User: The target is an (S)-ureidoglycine aminohydrolase cupin domain-containing protein from Alphaproteobacteria.

Target sequence: MTLAGSLQETKRTKTSTVEDAARHGLAFTQSFVDKSQLMPAPIRPEWVLEGDPKAMCAVLARHKFGWGDACHWSCTAGKFRWHYGWDESVMFLEGEVRITDETGHVYEGKPGVTLFFPAGTSAVWEVPTYIRKLAFNQKPVPWYLHYQSRILERLKGVGHKLFG

Starting nanobody, numbered sequentially along the chain: QVQLQESGGGLVQAGGSLRLSCAASGTISSDSTMGWYRQAPGKEREFVAAIYNKREPYYADSVKGRFTISRDNAKNTVYLQMNSLKPEDTAVYYCAVLDFGSGGYSFDQYWGQGTQVTVSS

Co-folded model of the target and the binder:
Amino acid sequence: MTLAGSLQETKRTKTSTVEDAARHGLAFTQSFVDKSQLMPAPIRPEWVLEGDPKAMCAVLARHKFGWGDACHWSCTAGKFRWHYGWDESVMFLEGEVRITDETGHVYEGKPGVTLFFPAGTSAVWEVPTYIRKLAFNQKPVPWYLHYQSRILERLKGVGHKLFG
Amino acid sequence: QVQLQESGGGLVQAGGSLRLSCAASGTISSDSTMGWYRQAPGKEREFVAAIYNKREPYYADSVKGRFTISRDNAKNTVYLQMNSLKPEDTAVYYCAVLDFGSGGYSFDQYWGQGTQVTVSS
Repeated sequence: MTLAGSLQETKRTKTSTVEDAARHGLAFTQSFVDKSQLMPAPIRPEWVLEGDPKAMCAVLARHKFGWGDACHWSCTAGKFRWHYGWDESVMFLEGEVRITDETGHVYEGKPGVTLFFPAGTSAVWEVPTYIRKLAFNQKPVPWYLHYQSRILERLKGVGHKLFG
Repeated sequence: QVQLQESGGGLVQAGGSLRLSCAASGTISSDSTMGWYRQAPGKEREFVAAIYNKREPYYADSVKGRFTISRDNAKNTVYLQMNSLKPEDTAVYYCAVLDFGSGGYSFDQYWGQGTQVTVSS
């Protein structure tokens, strides 16, 4: 049971706010993976190791409460260390990249390949010419919220057993 | 919660000039890109110009030398000075913001409602 059901009925009567609802992860969203909507998204200078990689990004969808997103991303030739603040799953669409994790293991990124980057880690990206990808980001749940959620789920389970 | 308000569009003769403005309500970090896109009837939306903070701006080849983008971070406002306008510049111009600084590593993207620019021959 959530307040969301009541809010969804109210939201259906305010058609002028559909775009606002989508930005907050409250409405179904259709997006096109389209280079024309990419915007410059420079890599932090302290992350750049070689060259002058020019990154671009477009946000395709947002999750409720800002806990995640889907984005379209591209980058030109260069080498950099990316630090992952959120869990990130990617699927490569175009070009190639060599990615080295913190243990030294090397992965190739090219169309059709998927990779997962845990929050709190980093990886070195080496882009010979160009790379374009979809990325799906999820903010890691703080341990205290995870613990609170597990307690609530256990209490619901106990209630079902006792009464059910 | 960022809303974008464009202004400055209108009808102008070829060779003329217009200045577009886009003010953002709410908080936008200094680690953000503000820019302009345009869409002519029956065509896909296309990139026009963007500026990351007050650093070097980016331009589409079709507008280089004619358009100038600038940004006032104190007012959360981006400007597009459009000179030597041509009929092919006729389009709805959309303001866009890509914000990297909210809540750690995340990207927030916002679009304006658009402003019509019509260049008569």

Reply: Every structure here is computed, and each effect reflects a model's assessment of the interface rather than a measurement.

User: Is the p.Tyr105Asp variant, in CDR3, predicted to be the better binder?

Reply: No, it is predicted to be worse. The tyrosine only grazes target Gly85 and Trp86, yet with aspartate the model cannot place the binder reliably. A short, charged side chain may suit this spot poorly. The starting design remains the reference.

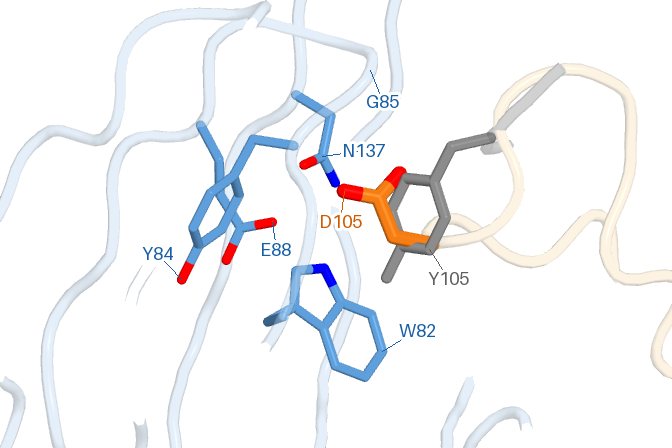
Substitution p.Tyr105Asp near target Tyr84, Gly85 and Glu88, with the old side chain gray, the new one orange and target residues blue. Throughout, dashed lines are the polar contacts of just the one model drawn; the description keeps to bonds found in a majority of the models.

User: Should p.Ala96Gly, at the base of CDR3, be considered a downgrade?

Reply: No, it is a large predicted upgrade and becomes the reference. Alanine packs against target Met39, whereas glycine hardly reaches it. Binder Gln109 and Trp111 gain contacts with target Gln37, and binder Gln1 with target Asp20, while binder Glu44 no longer sits close to the like-charged target Asp34. Removing the methyl group may let the surfaces settle together.

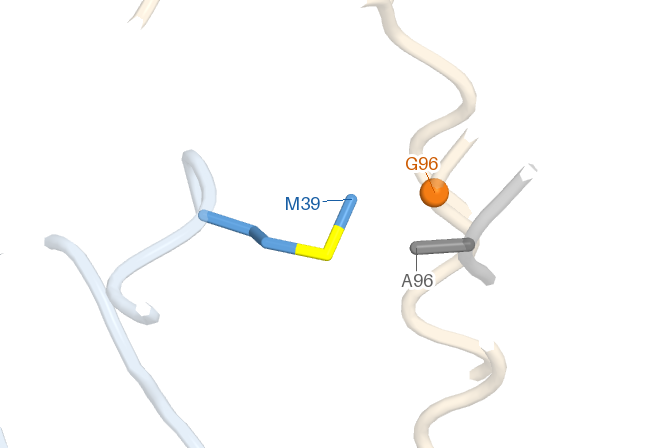
Substitution p.Ala96Gly beside target Met39.

User: True or false: p.Tyr52Gly, in CDR2, strengthens predicted binding.

Reply: False; predicted binding gets weaker. Tyrosine rests on target Pro42, a favorable pairing of aromatic and proline rings, and glycine has no side chain to replace it. Binder Gln1 also loses target Asp20.

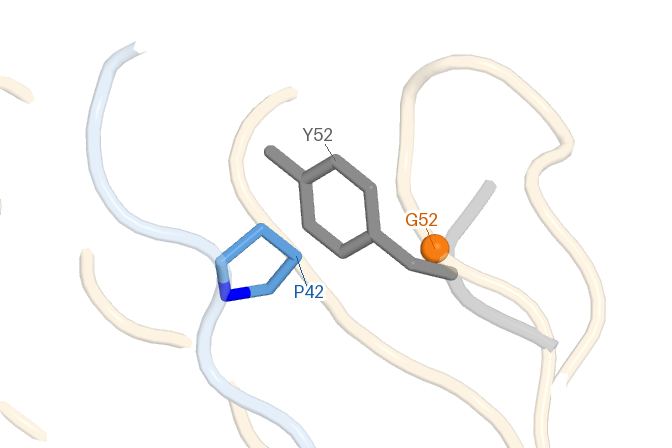
Substitution p.Tyr52Gly beside target Pro42.

User: Label p.Gly103Ser, in CDR3, as gain, loss or neutral.

Reply: Neutral, by prediction. Glycine merely brushes target Arg44 and serine makes no lasting contact, so little seems to be at stake. The reference keeps glycine.

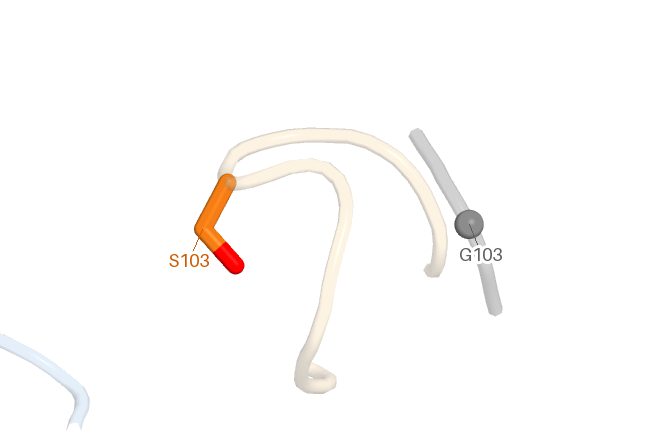
Substitution p.Gly103Ser, with no target residue close enough to draw.

User: Does the neighboring p.Ser102Arg gain or lose affinity?

Reply: Neither; predicted affinity is conserved. Neither side chain holds a target contact, so the added charge apparently finds no partner. A new hydrogen bond from the binder's Gln109 backbone to target Arg23 brings no clear benefit, and serine stays.

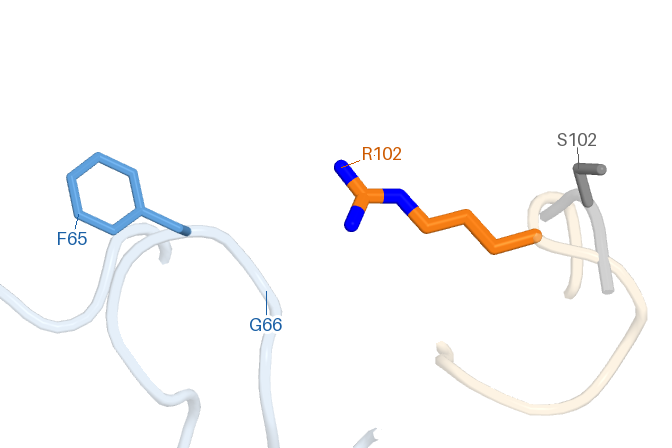
Substitution p.Ser102Arg near target Phe65 and Gly66.

User: Classify p.Leu98Tyr, in CDR3: enhancing, neutral or detrimental?

Reply: Strongly detrimental in the prediction. Leucine fits against target Met39 and Cys57, a hydrophobic patch. Tyrosine leaves the binding arrangement uncertain, probably because its longer, rigid side chain does not fit.

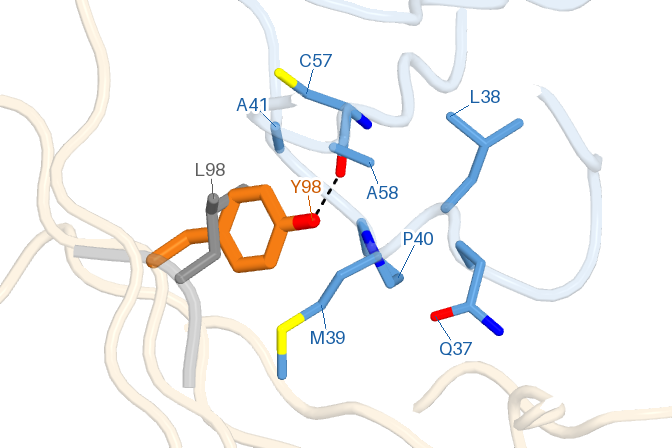
Substitution p.Leu98Tyr near target Met39 and Cys57.

User: Is p.Tyr58Lys, in CDR2, predicted to be the better binder?

Reply: No, it is predicted to be far worse. Tyrosine lies against target Pro40, and with lysine no dependable complex emerges. A flexible, charged chain is likely a poor replacement for a flat ring against proline.

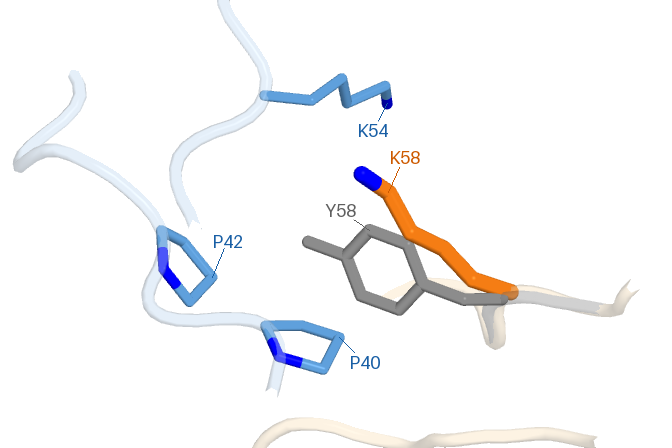
Substitution p.Tyr58Lys near target Pro40, Pro42 and Lys54.

User: Is p.Thr33Ser, in CDR1, a downgrade from the reference?

Reply: Yes, a predicted downgrade. Both residues pack against target Pro40 and hydrogen-bond to its backbone, although binder Gln1 loses a hydrogen bond to target Asp20. The local contacts do not explain the drop; threonine's methyl group may make the fit snugger.

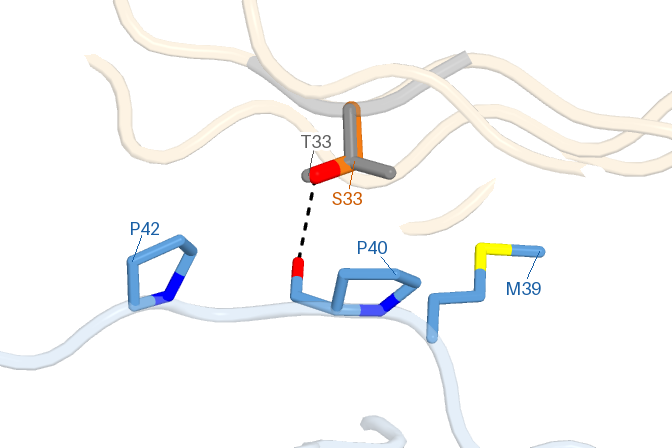
Substitution p.Thr33Ser beside target Met39, Pro40 and Pro42.

User: True or false: p.Thr33Ile strengthens predicted binding.

Reply: False; predicted binding gets much weaker, and the binder's placement is unreliable. Isoleucine is branched like threonine, but larger and without the hydroxyl that bonds to target Pro40. Taken with serine, this suggests that both threonine's shape and its hydroxyl matter.

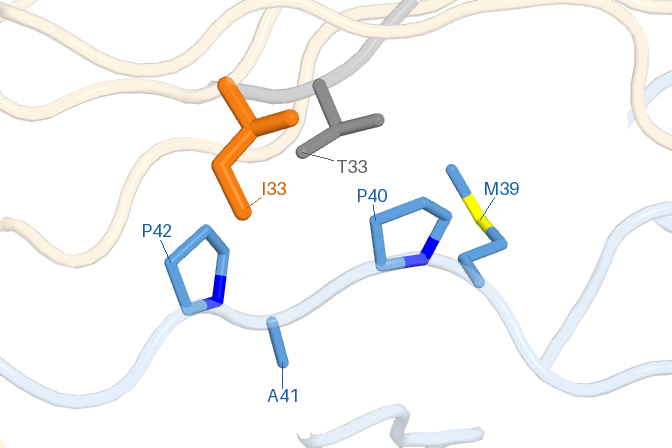
Substitution p.Thr33Ile beside target Pro40, Ala41 and Pro42.

User: Label p.Gly35Phe, also in CDR1, as gain, loss or neutral.

Reply: A large predicted loss. Glycine lies just within reach of target Met39, and phenylalanine yields no convincing complex. The ring probably takes up space that the methionine needs.

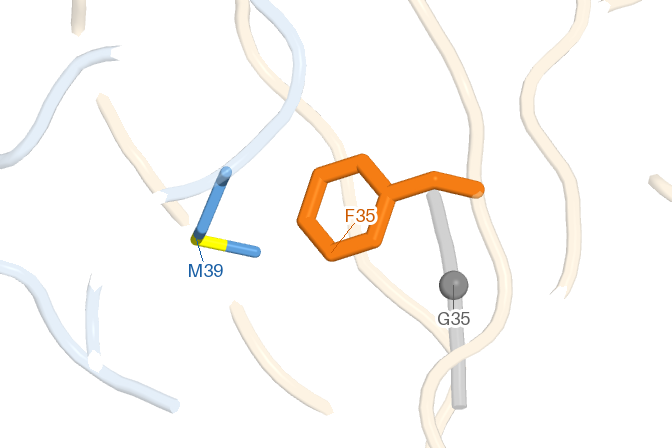
Substitution p.Gly35Phe beside target Met39.

User: Does p.Gly96Glu gain or lose affinity?

Reply: It loses a great deal of predicted affinity. Glycine only skims target Met39, while glutamate leaves the model unsure where the binder sits. Even alanine fares worse than glycine here, so crowding is plausible, perhaps compounded by burying a charge.

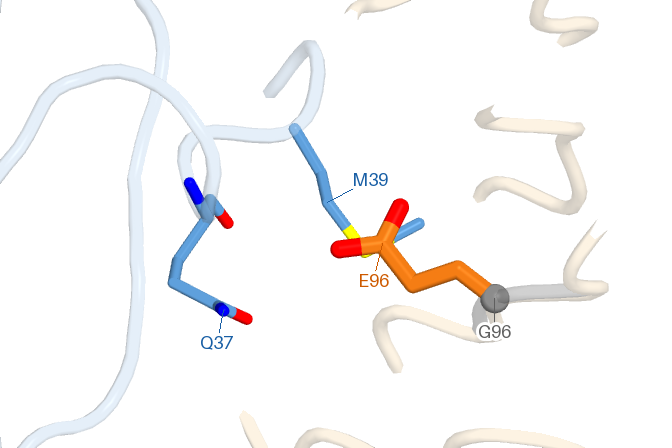
Substitution p.Gly96Glu near target Gln37 and Met39.

User: Classify p.Tyr105Asn: enhancing, neutral or detrimental?

Reply: Strongly detrimental, as modelled. In the reference, tyrosine packs against target Gly85 and Trp86. Asparagine touches target Trp82, Tyr84 and Trp86, and hydrogen-bonds to target Glu88, Asn137 and the backbone of Gly85 and Trp86. However, binder Phe100 loses target Ala41 and Pro42. The new bonds would not suggest this result, but aspartate also fares poorly, so the aromatic ring may matter.

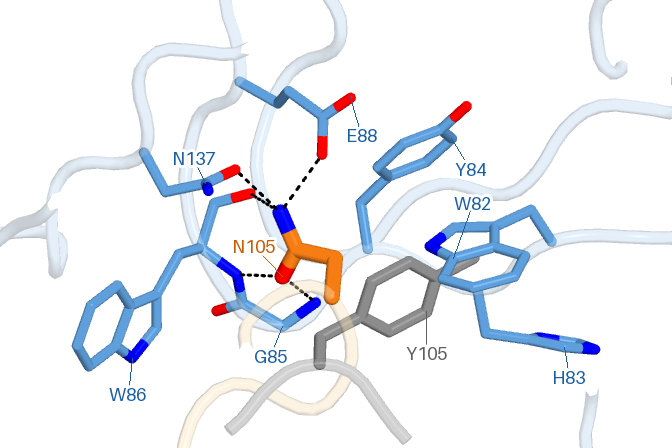
Substitution p.Tyr105Asn among target Trp82, Tyr84, Trp86, Glu88 and Asn137.

User: Is p.Ser106Asp, in CDR3, predicted to be the better binder?

Reply: Yes, it is predicted to be far better, and it becomes the reference, joining Gly96. Like serine, aspartate only brushes target Arg62. The visible change is next door: binder Tyr105 leaves target Trp86, packs against target Trp67 and Lys139, and hydrogen-bonds through its backbone to target Arg62. Binder Phe100 gives up target Pro42. The negative charge may favor this loop arrangement near the target's positive residues.

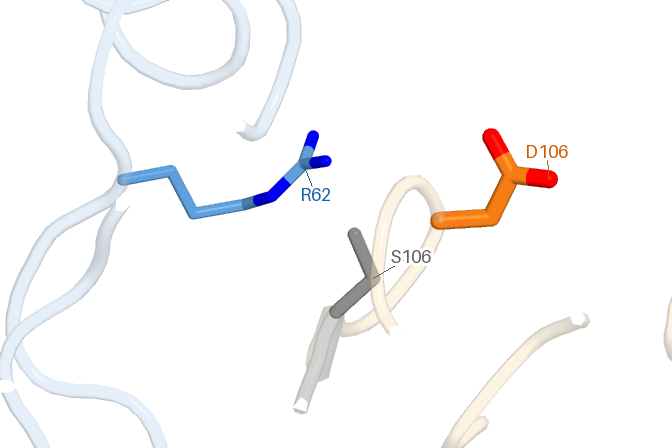
Substitution p.Ser106Asp near target Arg62.

User: Is p.Leu98Arg a downgrade from this reference?

Reply: Yes, a steep predicted downgrade, with no trustworthy placement of the binder. Arginine brings length and charge to where leucine meets target Met39 and Cys57. As with tyrosine, the patch seems to prefer something compact and nonpolar.

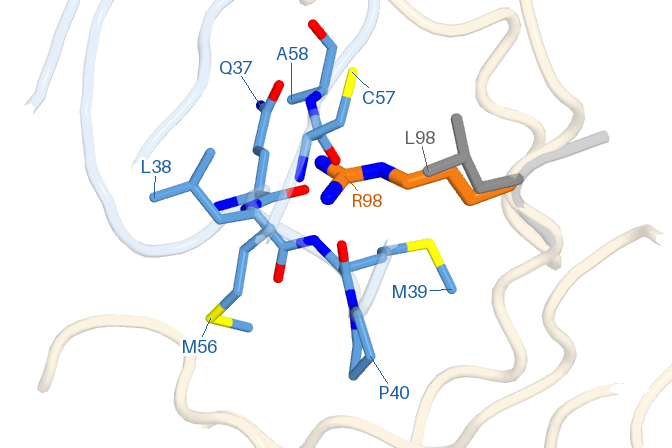
Substitution p.Leu98Arg near target Met39, Met56 and Cys57.

User: True or false: p.Tyr52Thr strengthens predicted binding.

Reply: False; predicted binding gets weaker. Threonine still packs against target Pro42, but CDR3 rearranges. Despite new contacts with target Pro42, Arg44 and Gly85, the loop loses Tyr105's hold on target Arg62, Trp67 and Lys139. Given the glycine result, simply touching the proline seems insufficient, and the ring may help seat the binder.

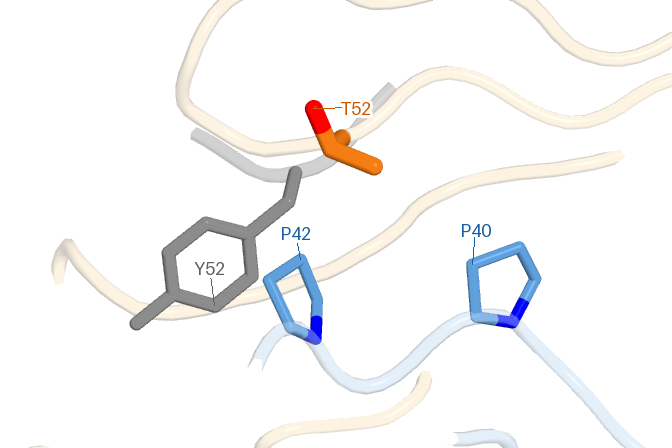
Substitution p.Tyr52Thr beside target Pro40 and Pro42.

User: Label p.Arg55Phe, in CDR2, as gain, loss or neutral.

Reply: The prediction is neutral. Arginine makes only glancing contact with target Pro42 and Pro45, and phenylalanine has no persistent partner. The position appears peripheral, and the reference keeps arginine.

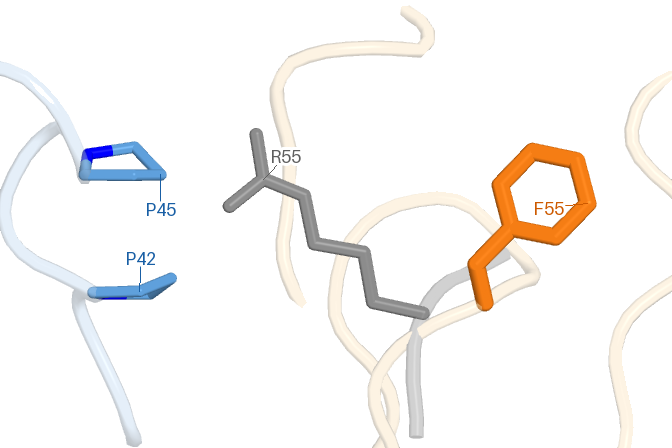
Substitution p.Arg55Phe near target Pro42 and Pro45.

User: Does p.Phe107Pro, in CDR3, gain or lose affinity?

Reply: It loses predicted affinity heavily. Phenylalanine packs against target Cys57, Val59, Asp69 and Cys71, and its backbone hydrogen-bonds to target Arg62. Proline only grazes that arginine, the binder shifts, and its Tyr105 loses target Arg62, Trp67 and Lys139. Proline likely both empties the pocket and constrains the loop.

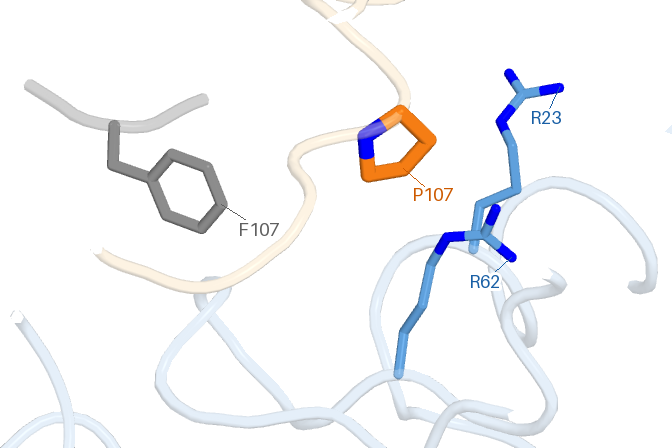
Substitution p.Phe107Pro near target Arg23 and Arg62.

User: Which design is best overall, and what does this target want?

Reply: The best carries p.Ala96Gly and p.Ser106Asp, with a confidently modelled interface and far better predicted binding than the start.

Its sequence is: QVQLQESGGGLVQAGGSLRLSCAASGTISSDSTMGWYRQAPGKEREFVAAIYNKREPYYADSVKGRFTISRDNAKNTVYLQMNSLKPEDTAVYYCGVLDFGSGGYDFDQYWGQGTQVTVSS

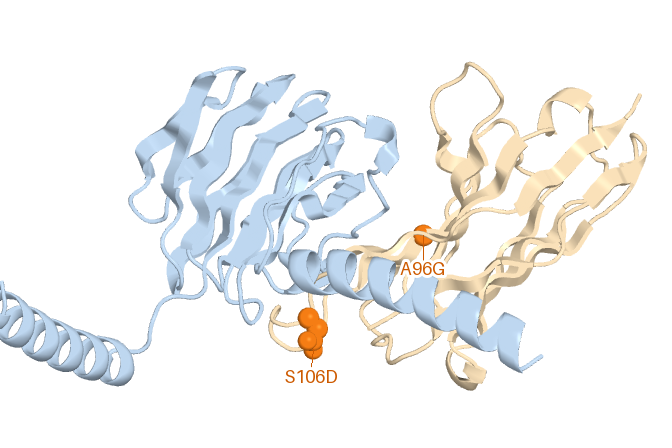
The final complex, with the target pale blue, the binder pale orange and side chains that differ from the start as orange spheres.

The predictions favor a close fit around the target loop from Met39 to Pro42. On the binder, that means threonine at 33 for the backbone hydrogen bond, tyrosines at 52 and 58 against the prolines, compact nonpolar leucine at 98, and glycines at 35 and 96 to leave room for the methionine.

In CDR3 they favor aromatic Tyr105 against target Trp67 and Lys139, acidic Asp106 near target Arg62, and Phe107 against target Cys57, Val59 and Cys71. Binder Asp108 forms salt bridges with target Arg23 and Arg62, and binder Tyr37, Gln109 and Trp111 meet the target's Gln37 to Met39 stretch, though no substitution tests these positions.

Binder positions 55, 102 and 103 tolerate the substitutions tried, without benefit. The predictions argue against added bulk or charge around target Met39, replacing the binder's aromatic rings at 52, 58, 105 or 107, and assuming that more hydrogen bonds make a better design.